# Shaping a minibinder for the sliding clamp

The site on this sliding clamp poses a mixed chemical problem. Nonpolar side chains lie among lysines, glutamates and polar loops, so a binder has to bury greasy surface while leaving charges and backbone groups either paired or in water. Structure-based predictions, rather than experiments, are the source of every pose and binding effect described here.

Target sequence: MQLSNDTRDVLKNFSSINQNLLVKSGNVINTMSAMKNIVAKATIPDTFDNEFAIYDLNEFLSAMSLFKSPTLDFGEQSVRLNEEGGGSSLKYFFSDPSVVTTPKTEITMPSVDVEFTFTQDTFNAISKASAVLGVPDVVLKGTAGGDIQLTVTDRKNETSNDFSIKVGDNSPTDFTYFFKVENLKLLGGDYKVQVSSKGISHFSHVNKSVEYFIALEQA

Starting binder, 69 residues in three helices: QSEEEEEEEERYEELYERFREQIERKLEKEGLSEEEREERRERLEMSFGRYLIAYLAGDEDVLERIFEQ

Here is the predicted structure of the unmutated complex.
């Protein structure tokens, strides 16, 4: 089989969440961060016939990058990468599934208290501001009837420089929720975001079947 | 409400009650004023999302560790 670009993009994104990956038979990929504060799920255009585990997903993706158009021939304990049209070949061995952290059940939102759109442009602005200002925190804040804003700052330093961007209006309540910039490990694109006062957020990609659950930071 | 939605709601209510019991046990040990206790309870309740993710991932002992930091 050959992996689509969409599947390869998902695998690359999920490698930023966890280097370990358990791929089950079918067309759904799940992953979870080692700290168990991020869960991601994607429905991909490719279908795997078998289950396999990858210990180092960056290593696997790097192995694939040796080829212009790799074909994957799955065996019981390994996958063989071949150059389409012949020439090059690589045998990549699977990991023991028991060493891979993976979500056991599906997660749903316990409540939806705030909802807004998180665009690619907003994410790029926040990421750039975080890097320029050297600050790690994202504050999602609204006042009832007012704007919903994201502010990039250092919560441990009241005099830190900050950057704010509007992401919504007509806030339903007064609220303040916290994220770390480093935990926003999202595939590129626009997202519908839902936040629960119970300390969890959900990011649903607008154009692709990709979603993330991210635990909020403590106040 | 679908049958699936009702089952998930019951599961979350059970998990939330167990989580609240741990919050109250922690607060009992800290000896705070009533105002301090209420403020701390609100902050601790924000950790339910981390508990939910970890528990559903199979970490059944997460309640014992979630408030150690």
């Amino acid at each position: 089989m050959q992996l689509s670009n969409d599947t390869r993009d998902v695998l690359k994104n999920f490698s930023s969440i966890n280097q370990n990956l358990l791929v089950k038979s079918g067309n759904v990929i799940n992953t979870m961060s080692a700290m168990k504060n991020i869960v991601a799920k994607a429905t991909i255009p490719d279908t795997f016939d078998n289950e396999f585990a990858i210990y180092d997903l960056n290593e696997f993706l790097s192995a694939m990058s040796l080829f212009k158009s790799p074909t994957l021939d799955f065996g019981e304990q390994s996958v063989r990468l071949n150059e389409e049209g012949g020439g090059s070949s690589l045998k990549y061995f699977f990991s023991d599934p028991s060493v891979v952290t993976t979500p056991k059940t599906e997660i749903t939102m316990p409540s939806v208290d705030v909802e807004f759109t998180f665009t690619q442009d907003t994410f790029n602005a926040i990421s750039k501001a975080s890097a320029v200002l050297g600050v790690p925190d994202v504050v999602l804040k609204g006042t009832a009837g007012g704007d919903i804003q994201l502010t990039v700052t250092d919560r441990k330093n009241e005099t830190s420089n900050d950057f704010s961007i509007k992401v919504g209006d007509n806030s339903p309540t007064d609220f303040t929720y916290f994220f770390k910039v480093e935990n926003l490990k999202l595939l590129g694109g626009d997202y519908k975001v839902q936040v629960s006062s119970k300390g969890i957020s959900h990011f649903s990609h607008v154009n692709k079947s990709v979603e993330y659950f991210i635990a909020l930071e403590q106040a | 409400q679908s049958e699936e939605e009702e089952e998930e709601e019951e599961r979350y209510e059970e998990l939330y009650e167990r989580f609240r019991e741990q919050i109250e046990r922690k607060l009992e040990k800290e000896g705070l004023s009533e105002e301090e206790r209420e403020e701390r309870r609100e902050r601790l309740e924000m950790s339910f999302g981390r508990y939910l993710i970890a528990y559903l991932a199979g970490d059944e002992d997460v309640l014992e560790r979630i408030f150690e930091q």

At the outset, the binder's helix 2 provides most of the interface, reaching target residues that include M32, K36, I107, P110, K198 and I200. Helix 1 lies along the target loop around T105 and T108. Each variant is built on, and compared with, the best design so far, called the template. Substitutions always refer to the binder.

## S33G + L56A

What happens when a loop serine and a helix 2 leucine both shrink?

Predicted binding is improved, and this variant becomes the template. Binder A56 keeps the leucine's contact with target I107 and adds backbone-to-backbone hydrogen bonds with target K104 and T105. The smaller side chain probably lets the two main chains approach. G33, like the serine, has no lasting target contact, though its share of the gain cannot be separated.

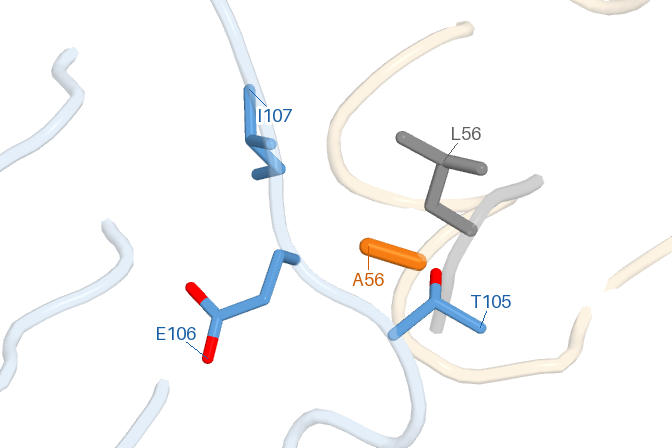
L56A beside target T105, E106 and I107, with the old side chain gray, the new one orange and target residues blue. Each close-up shows one of several predicted models, with close polar atoms joined by dashes; the discussion ignores those that don't recur across predictions.

## S47N + R50Y + L52V

How does helix 2 respond to an amide, a ring and a shorter branched side chain?

The variant comes out behind in the prediction and is dropped. Binder Y50 adds contact with target N37 and a hydrogen bond to E217. However, N47 loses the serine's hydrogen bond to target Q218, and V52 gives up target P110, only grazing I107 and I200. Valine may be too short to cover this nonpolar patch.

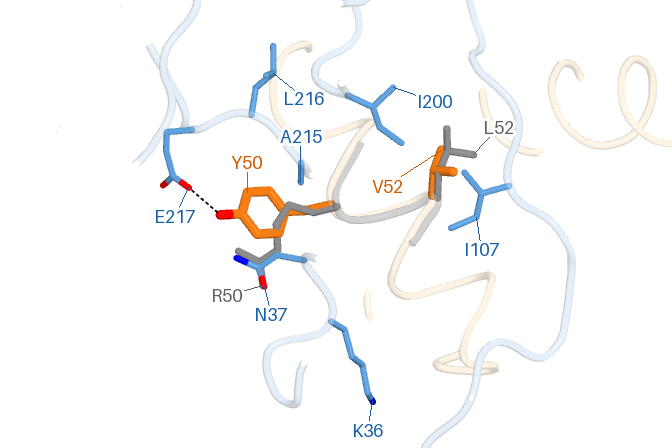
R50Y and L52V among target residues including N37, I107, I200, A215 and E217.

## S47R + L52M + I53L

What follows from an arginine and two nonpolar exchanges in helix 2?

This combination ranks better in the prediction and is the new template. Binder R47 preserves the hydrogen bond to target Q218, and M52 still rests against target P110. L53 keeps the isoleucine's contacts with target K36, N37, V39, I107 and I200, losing A215. Such similar contacts leave the gain unexplained, although methionine and leucine generally suit a helix well.

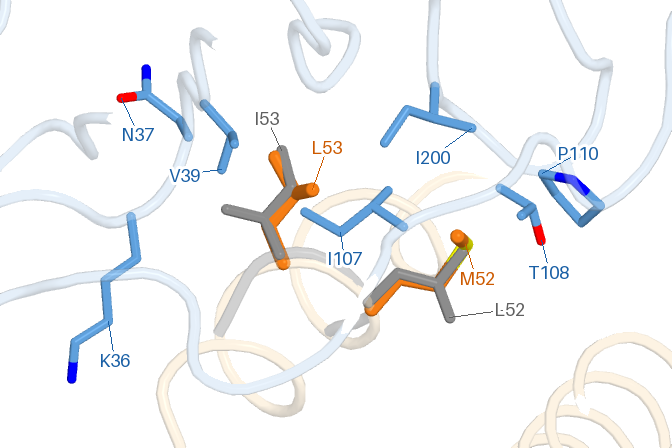
I53L and L52M with target K36, N37, V39, I107, P110 and I200.

## Y55F + F67L

What is the effect of trimming aromatic side chains in helices 2 and 3?

Predicted binding is essentially unchanged, so the template stays. Neither binder position holds a steady contact with the target before or after, which fits the lack of response.

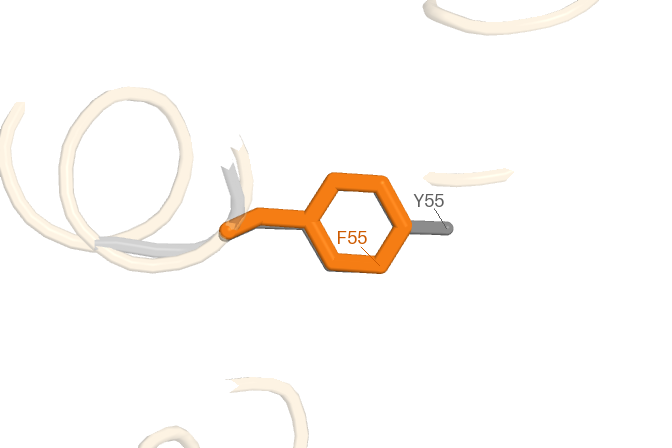
Y55F, with no target residue near enough to be drawn.

## E8R + M52N

How does a charge reversal in helix 1 combine with an asparagine in helix 2?

The prediction puts the variant behind, and it is set aside. Binder R8 meets target E106 more fully than the glutamate does, but N52 loses target P110 and only skims I107, T108 and I200. A short polar amide seems a poor match for this greasy surface. Valine at 52 also lets go of the proline, hinting that reach matters.

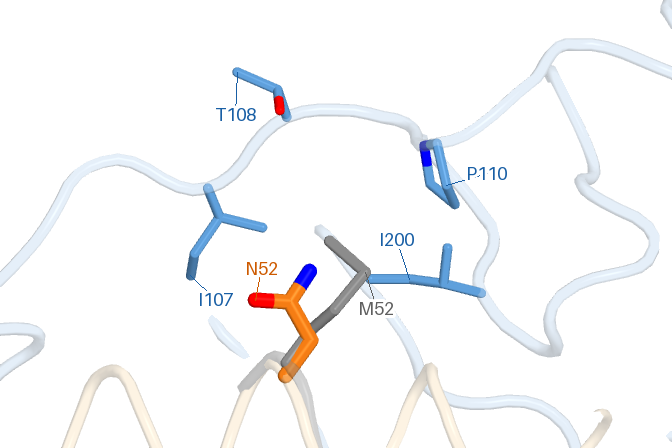
M52N near target I107, T108, P110 and I200.

## K26R + E39R + F48M

What do two arginines and a methionine in place of a ring do?

Predicted binding is reduced, and the template is retained. Binder positions 26 and 39 remain without steady target contacts. F48 lies against target P110 and K198, whereas M48 keeps only K198. Aromatic faces stack well on proline rings, so that loss is a plausible cause. New links to target K198, a hydrogen bond from binder Y16 and a salt bridge from E45, do not compensate.

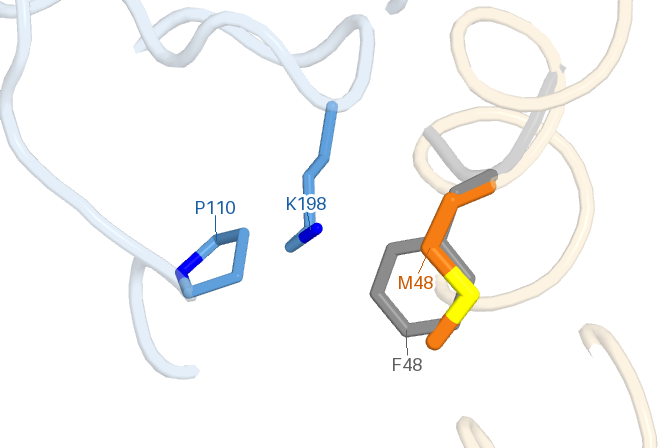
F48M beside target P110 and K198.

## F48W + R50Q + A57V

How does helix 2 take a larger ring, a neutral amide and a bulkier aliphatic group?

The variant ranks far worse in the prediction and is discarded. Binder W48 still contacts target P110 and K198, while V57 adds target T101 to the alanine's M32 and K36. Q50 hydrogen-bonds to target Q218 but abandons the arginine's hydrogen bond to the M35 backbone and its contacts with N37 and A215. That loss may contribute, as may crowding at 48 or 57, but no single cause is isolated.

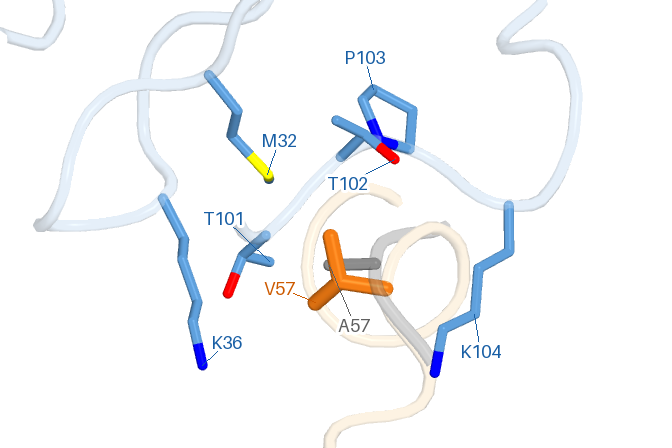
A57V with target M32, K36 and the stretch from T101 to K104.

## L53K + A56L + D59E

What results from a lysine, a restored leucine and a longer acid?

Predicted binding is greatly reduced, and the variant is rejected. It cannot be placed reliably on the target, so its contacts are unknown. In the template, binder L53 sits among target V39, I107 and I200, where a charge would probably be costly to bury. A56L may also disturb the backbone pairing with target K104 and T105, and D59E the salt bridge to K36. Since the starting design docks with leucine at 56, the lysine is the stronger suspect.

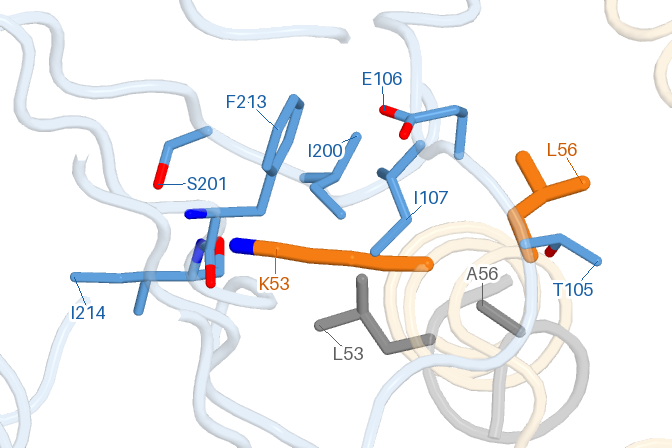
L53K and A56L laid onto the template's pose, near target residues including T105, I107, I200 and F213.

## E39R + R47S + F48Y

What changes when helix 2 gains one arginine, loses another and acquires a phenol?

Predicted binding stays about level, and the template stands. Binder Y48 keeps target P110 and K198, consistent with a ring of similar size doing the same job. S47 makes only glancing contact with target Q218, and R39 has no steady partner. The salt bridge from binder D59 to target K36 also disappears without an evident net cost.

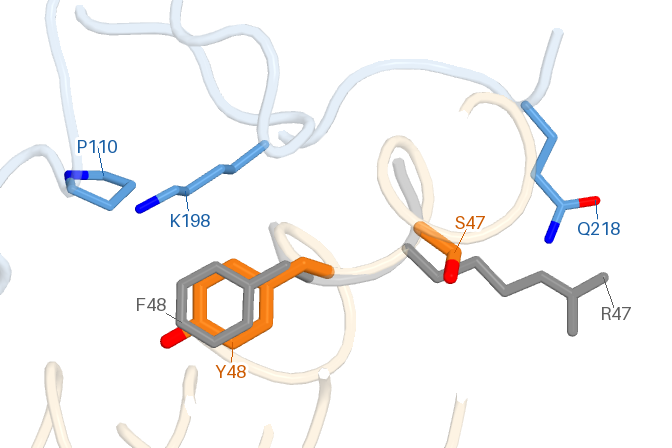
F48Y and R47S with target P110, K198 and Q218.

## E39R + Y51L + V62L

How does the same arginine fare alongside leucines in helices 2 and 3?

The variant comes out ahead in the prediction and takes over as the template. Binder L62 reaches target K36, which the valine does not, plausibly covering the hydrocarbon part of the lysine. Binder Y12 also gains a hydrogen bond to target T105. Positions 39 and 51 have no steady target contact in either form. L62 offers the most direct explanation, though indirect effects of the other two remain possible.

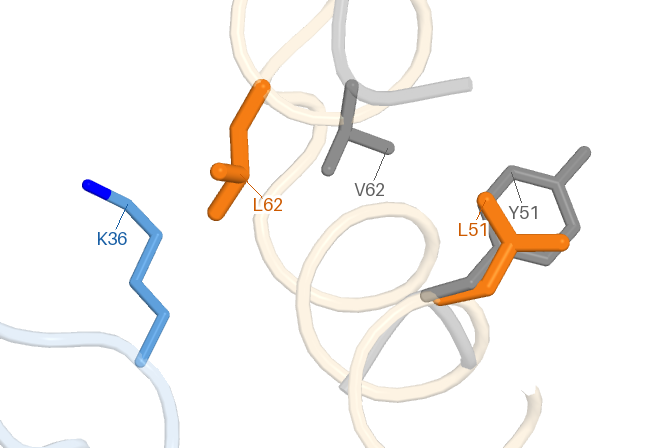
V62L and Y51L, shown with target K36.

## K29R + F48M

What does a lysine-to-arginine exchange in helix 1 do together with methionine at 48?

Predicted binding is reduced, so neither substitution is kept. Binder position 29 stays clear of the target, while M48 again holds target K198 but misses P110. Binder R50 also slips away from target N37.

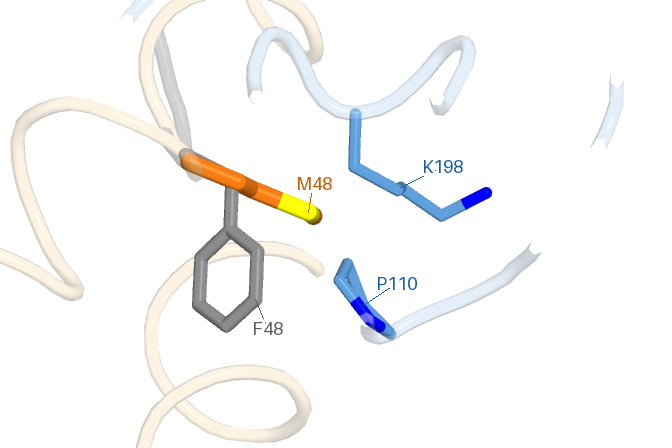
F48M alongside target P110 and K198.

## R20L + F48M

How does that methionine fare with a leucine in helix 1?

This pair ranks worse in the prediction and is left behind. Neither side chain at binder position 20 engages the target. M48 lacks the ring's contact with target P110, and binder R50 loses target N37 and its hydrogen bond to the M35 backbone. The recurrence with different companions points toward F48M.

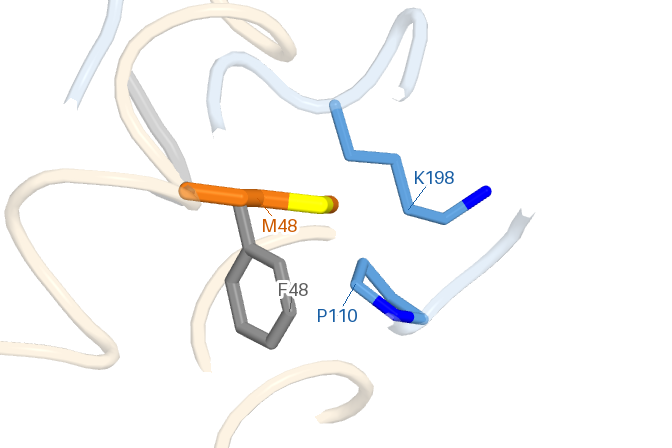
F48M next to target P110 and K198.

## Y12W + D61A + Q69E

What comes of a larger ring in helix 1 and two charge changes near the C-terminus?

The prediction shows little difference, and the template remains. Binder W12 keeps the tyrosine's hydrogen bond to the target E106 backbone and its contact with I107. It trades the hydrogen bond to target T105 for packing against T105 and T108, apparently an even exchange. Binder positions 61 and 69 form no lasting target contacts.

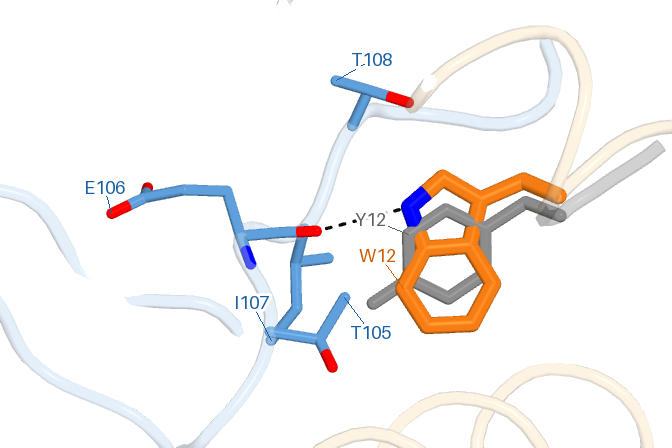
Y12W along target T105, E106, I107 and T108.

## E8L + Y12Q

What if helix 1 exchanges an acid for leucine and a ring for an amide?

Predicted binding is roughly unchanged, and the variant is not adopted. Binder Q12 gives up the tyrosine's contacts with target T105, E106 and I107 and hydrogen-bonds to the T108 backbone. L8 lies along target E106, I107 and T108, whereas the glutamate touches T105. The leucine may make up for the missing ring.

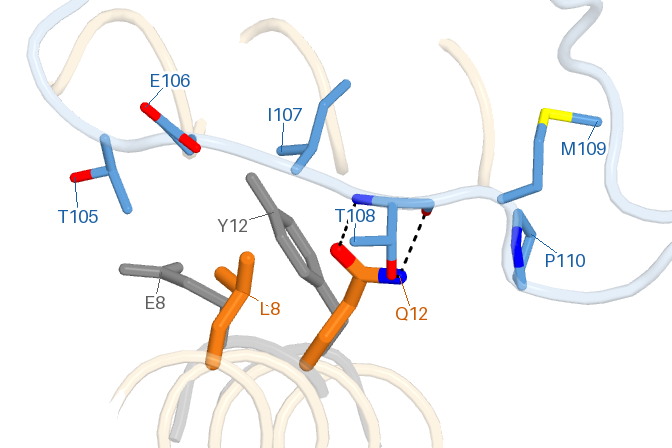
Y12Q and E8L beside the target stretch from T105 to P110.

## E8L + Y12F + R47G

How does that leucine combine with phenylalanine at 12 and glycine at 47?

The variant ranks about the same in the prediction, leaving the template in place. Binder F12 retains target I107 but neither of the tyrosine's hydrogen bonds, and L8 again covers target E106 to T108. R47 only brushes the target in this template, so glycine removes little. Binder R50 loses target M35, N37 and A215, perhaps offset by a new backbone hydrogen bond between binder F48 and target K198.

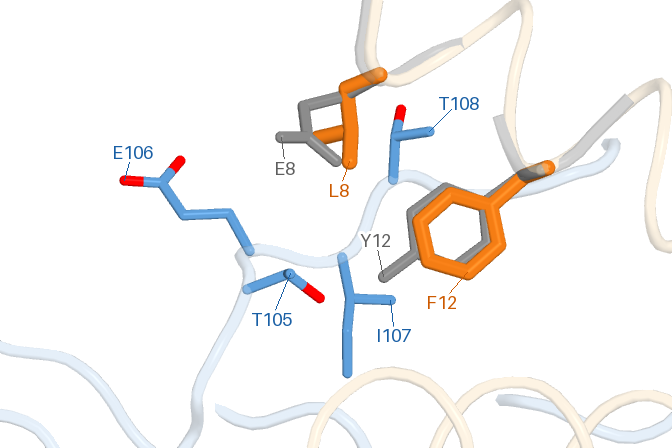
Y12F and E8L with target T105, E106, I107 and T108.

## F48M + E68N

What is the result of pairing methionine at 48 with an amide in helix 3?

Predicted binding is reduced, and the template is kept. Binder position 68 has no steady target contact either way. M48 once more loses target P110, and binder R50 loses target N37. Although F48M is never tested alone, its companions all lack direct contacts, making it the likely common cause.

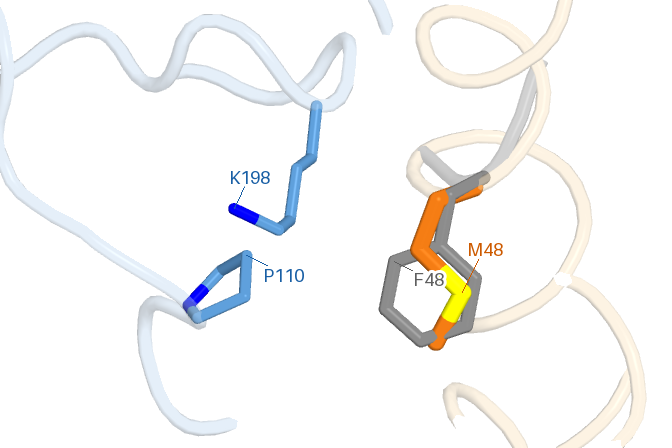
F48M shown against target P110 and K198.

## E9R + R43K + L53F

What happens with two changes to charged residues and a ring at 53?

Predicted binding is about unchanged, so the template holds. Binder F53 keeps the leucine's contacts and extends to target I38, V39, F213, I214 and A215. Meanwhile, binder R50 loses target N37 and A215, and positions 9 and 43 touch the target faintly at most. The pocket appears to accept a larger nonpolar group, but broader contact brings no net advantage here.

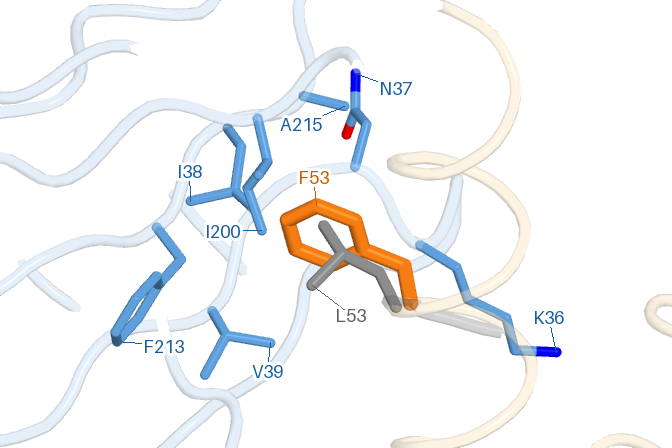
L53F among target K36, N37, I38, V39, I200, F213 and A215.

## E9I + R47E + F48W

How does the binder respond to an isoleucine, a charge reversal and a tryptophan?

The variant falls behind in the prediction and is not carried forward. Binder I9 has no steady target contact, E47 hydrogen-bonds to target Q218, and W48 preserves target P110 and K198. Elsewhere, binder Y12 loses target I107, M46 loses S197, and R50 loses the M35 backbone. The bulky indole may shift the helices, though the acid could also contribute. Touching the proline is evidently not enough.

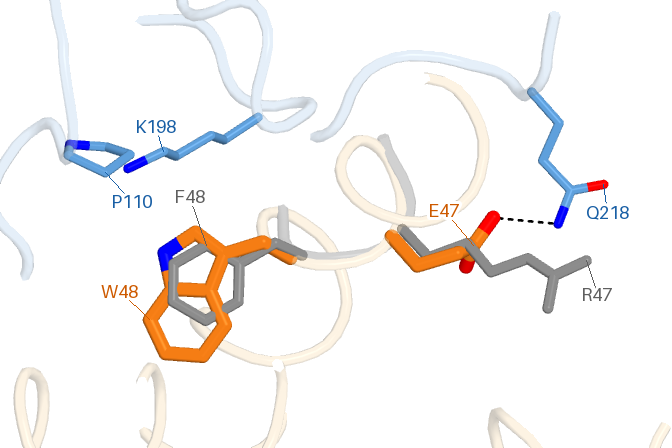
F48W and R47E with target P110, K198 and Q218.

## What this target wants from a binder

The best design overall carries S33G + E39R + S47R + Y51L + L52M + I53L + L56A + V62L. It ranks far better than the start in the prediction, with a confidently modelled interface.

Final binder: QSEEEEEEEERYEELYERFREQIERKLEKEGLGEEERERRRERLEMRFGRLMLAYAAGDEDLLERIFEQ

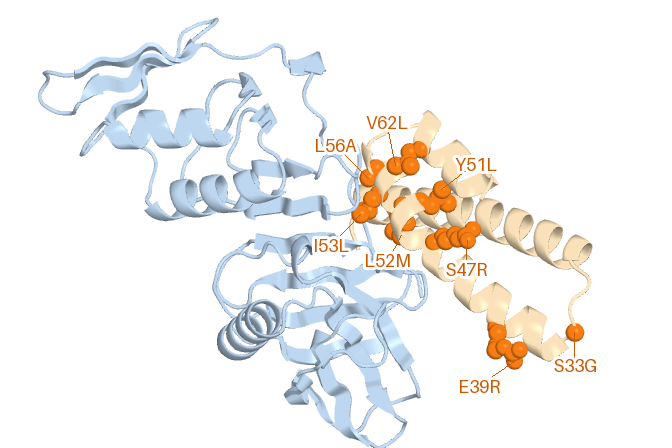
The final complex, with the target pale blue, the binder pale orange and side chains that differ from the start as orange spheres.

The predictions favor a nonpolar center on binder helix 2. Position 48 suits phenylalanine, or apparently tyrosine, against target P110 and K198. Position 52 suits methionine or leucine, long enough to reach target P110. Position 53 takes leucine, isoleucine or phenylalanine beside target I107 and I200. Binder M46 extends this surface to target Y177 and L216, though it is never varied.

Small residues accompany the backbone hydrogen bonds, with binder G49 pairing with target K198 and A56 with K104. Target K36 is surrounded by binder A57, D59 and L62, which offer both nonpolar cover and a countercharge. Arginine is the best-supported choice at binder position 50, near target M35, N37 and A215, although its contacts can lapse without a predicted penalty. Binder positions 8, 12 and 47 appear more permissive.

The predictions argue most consistently against methionine at 48. They also disfavor tryptophan there, short or polar side chains at 52, and a charge at 53, while the combination F48W + R50Q + A57V fares especially poorly. Because every variant combines substitutions, these preferences remain inferences, and whether any of the designs really binds is unknown.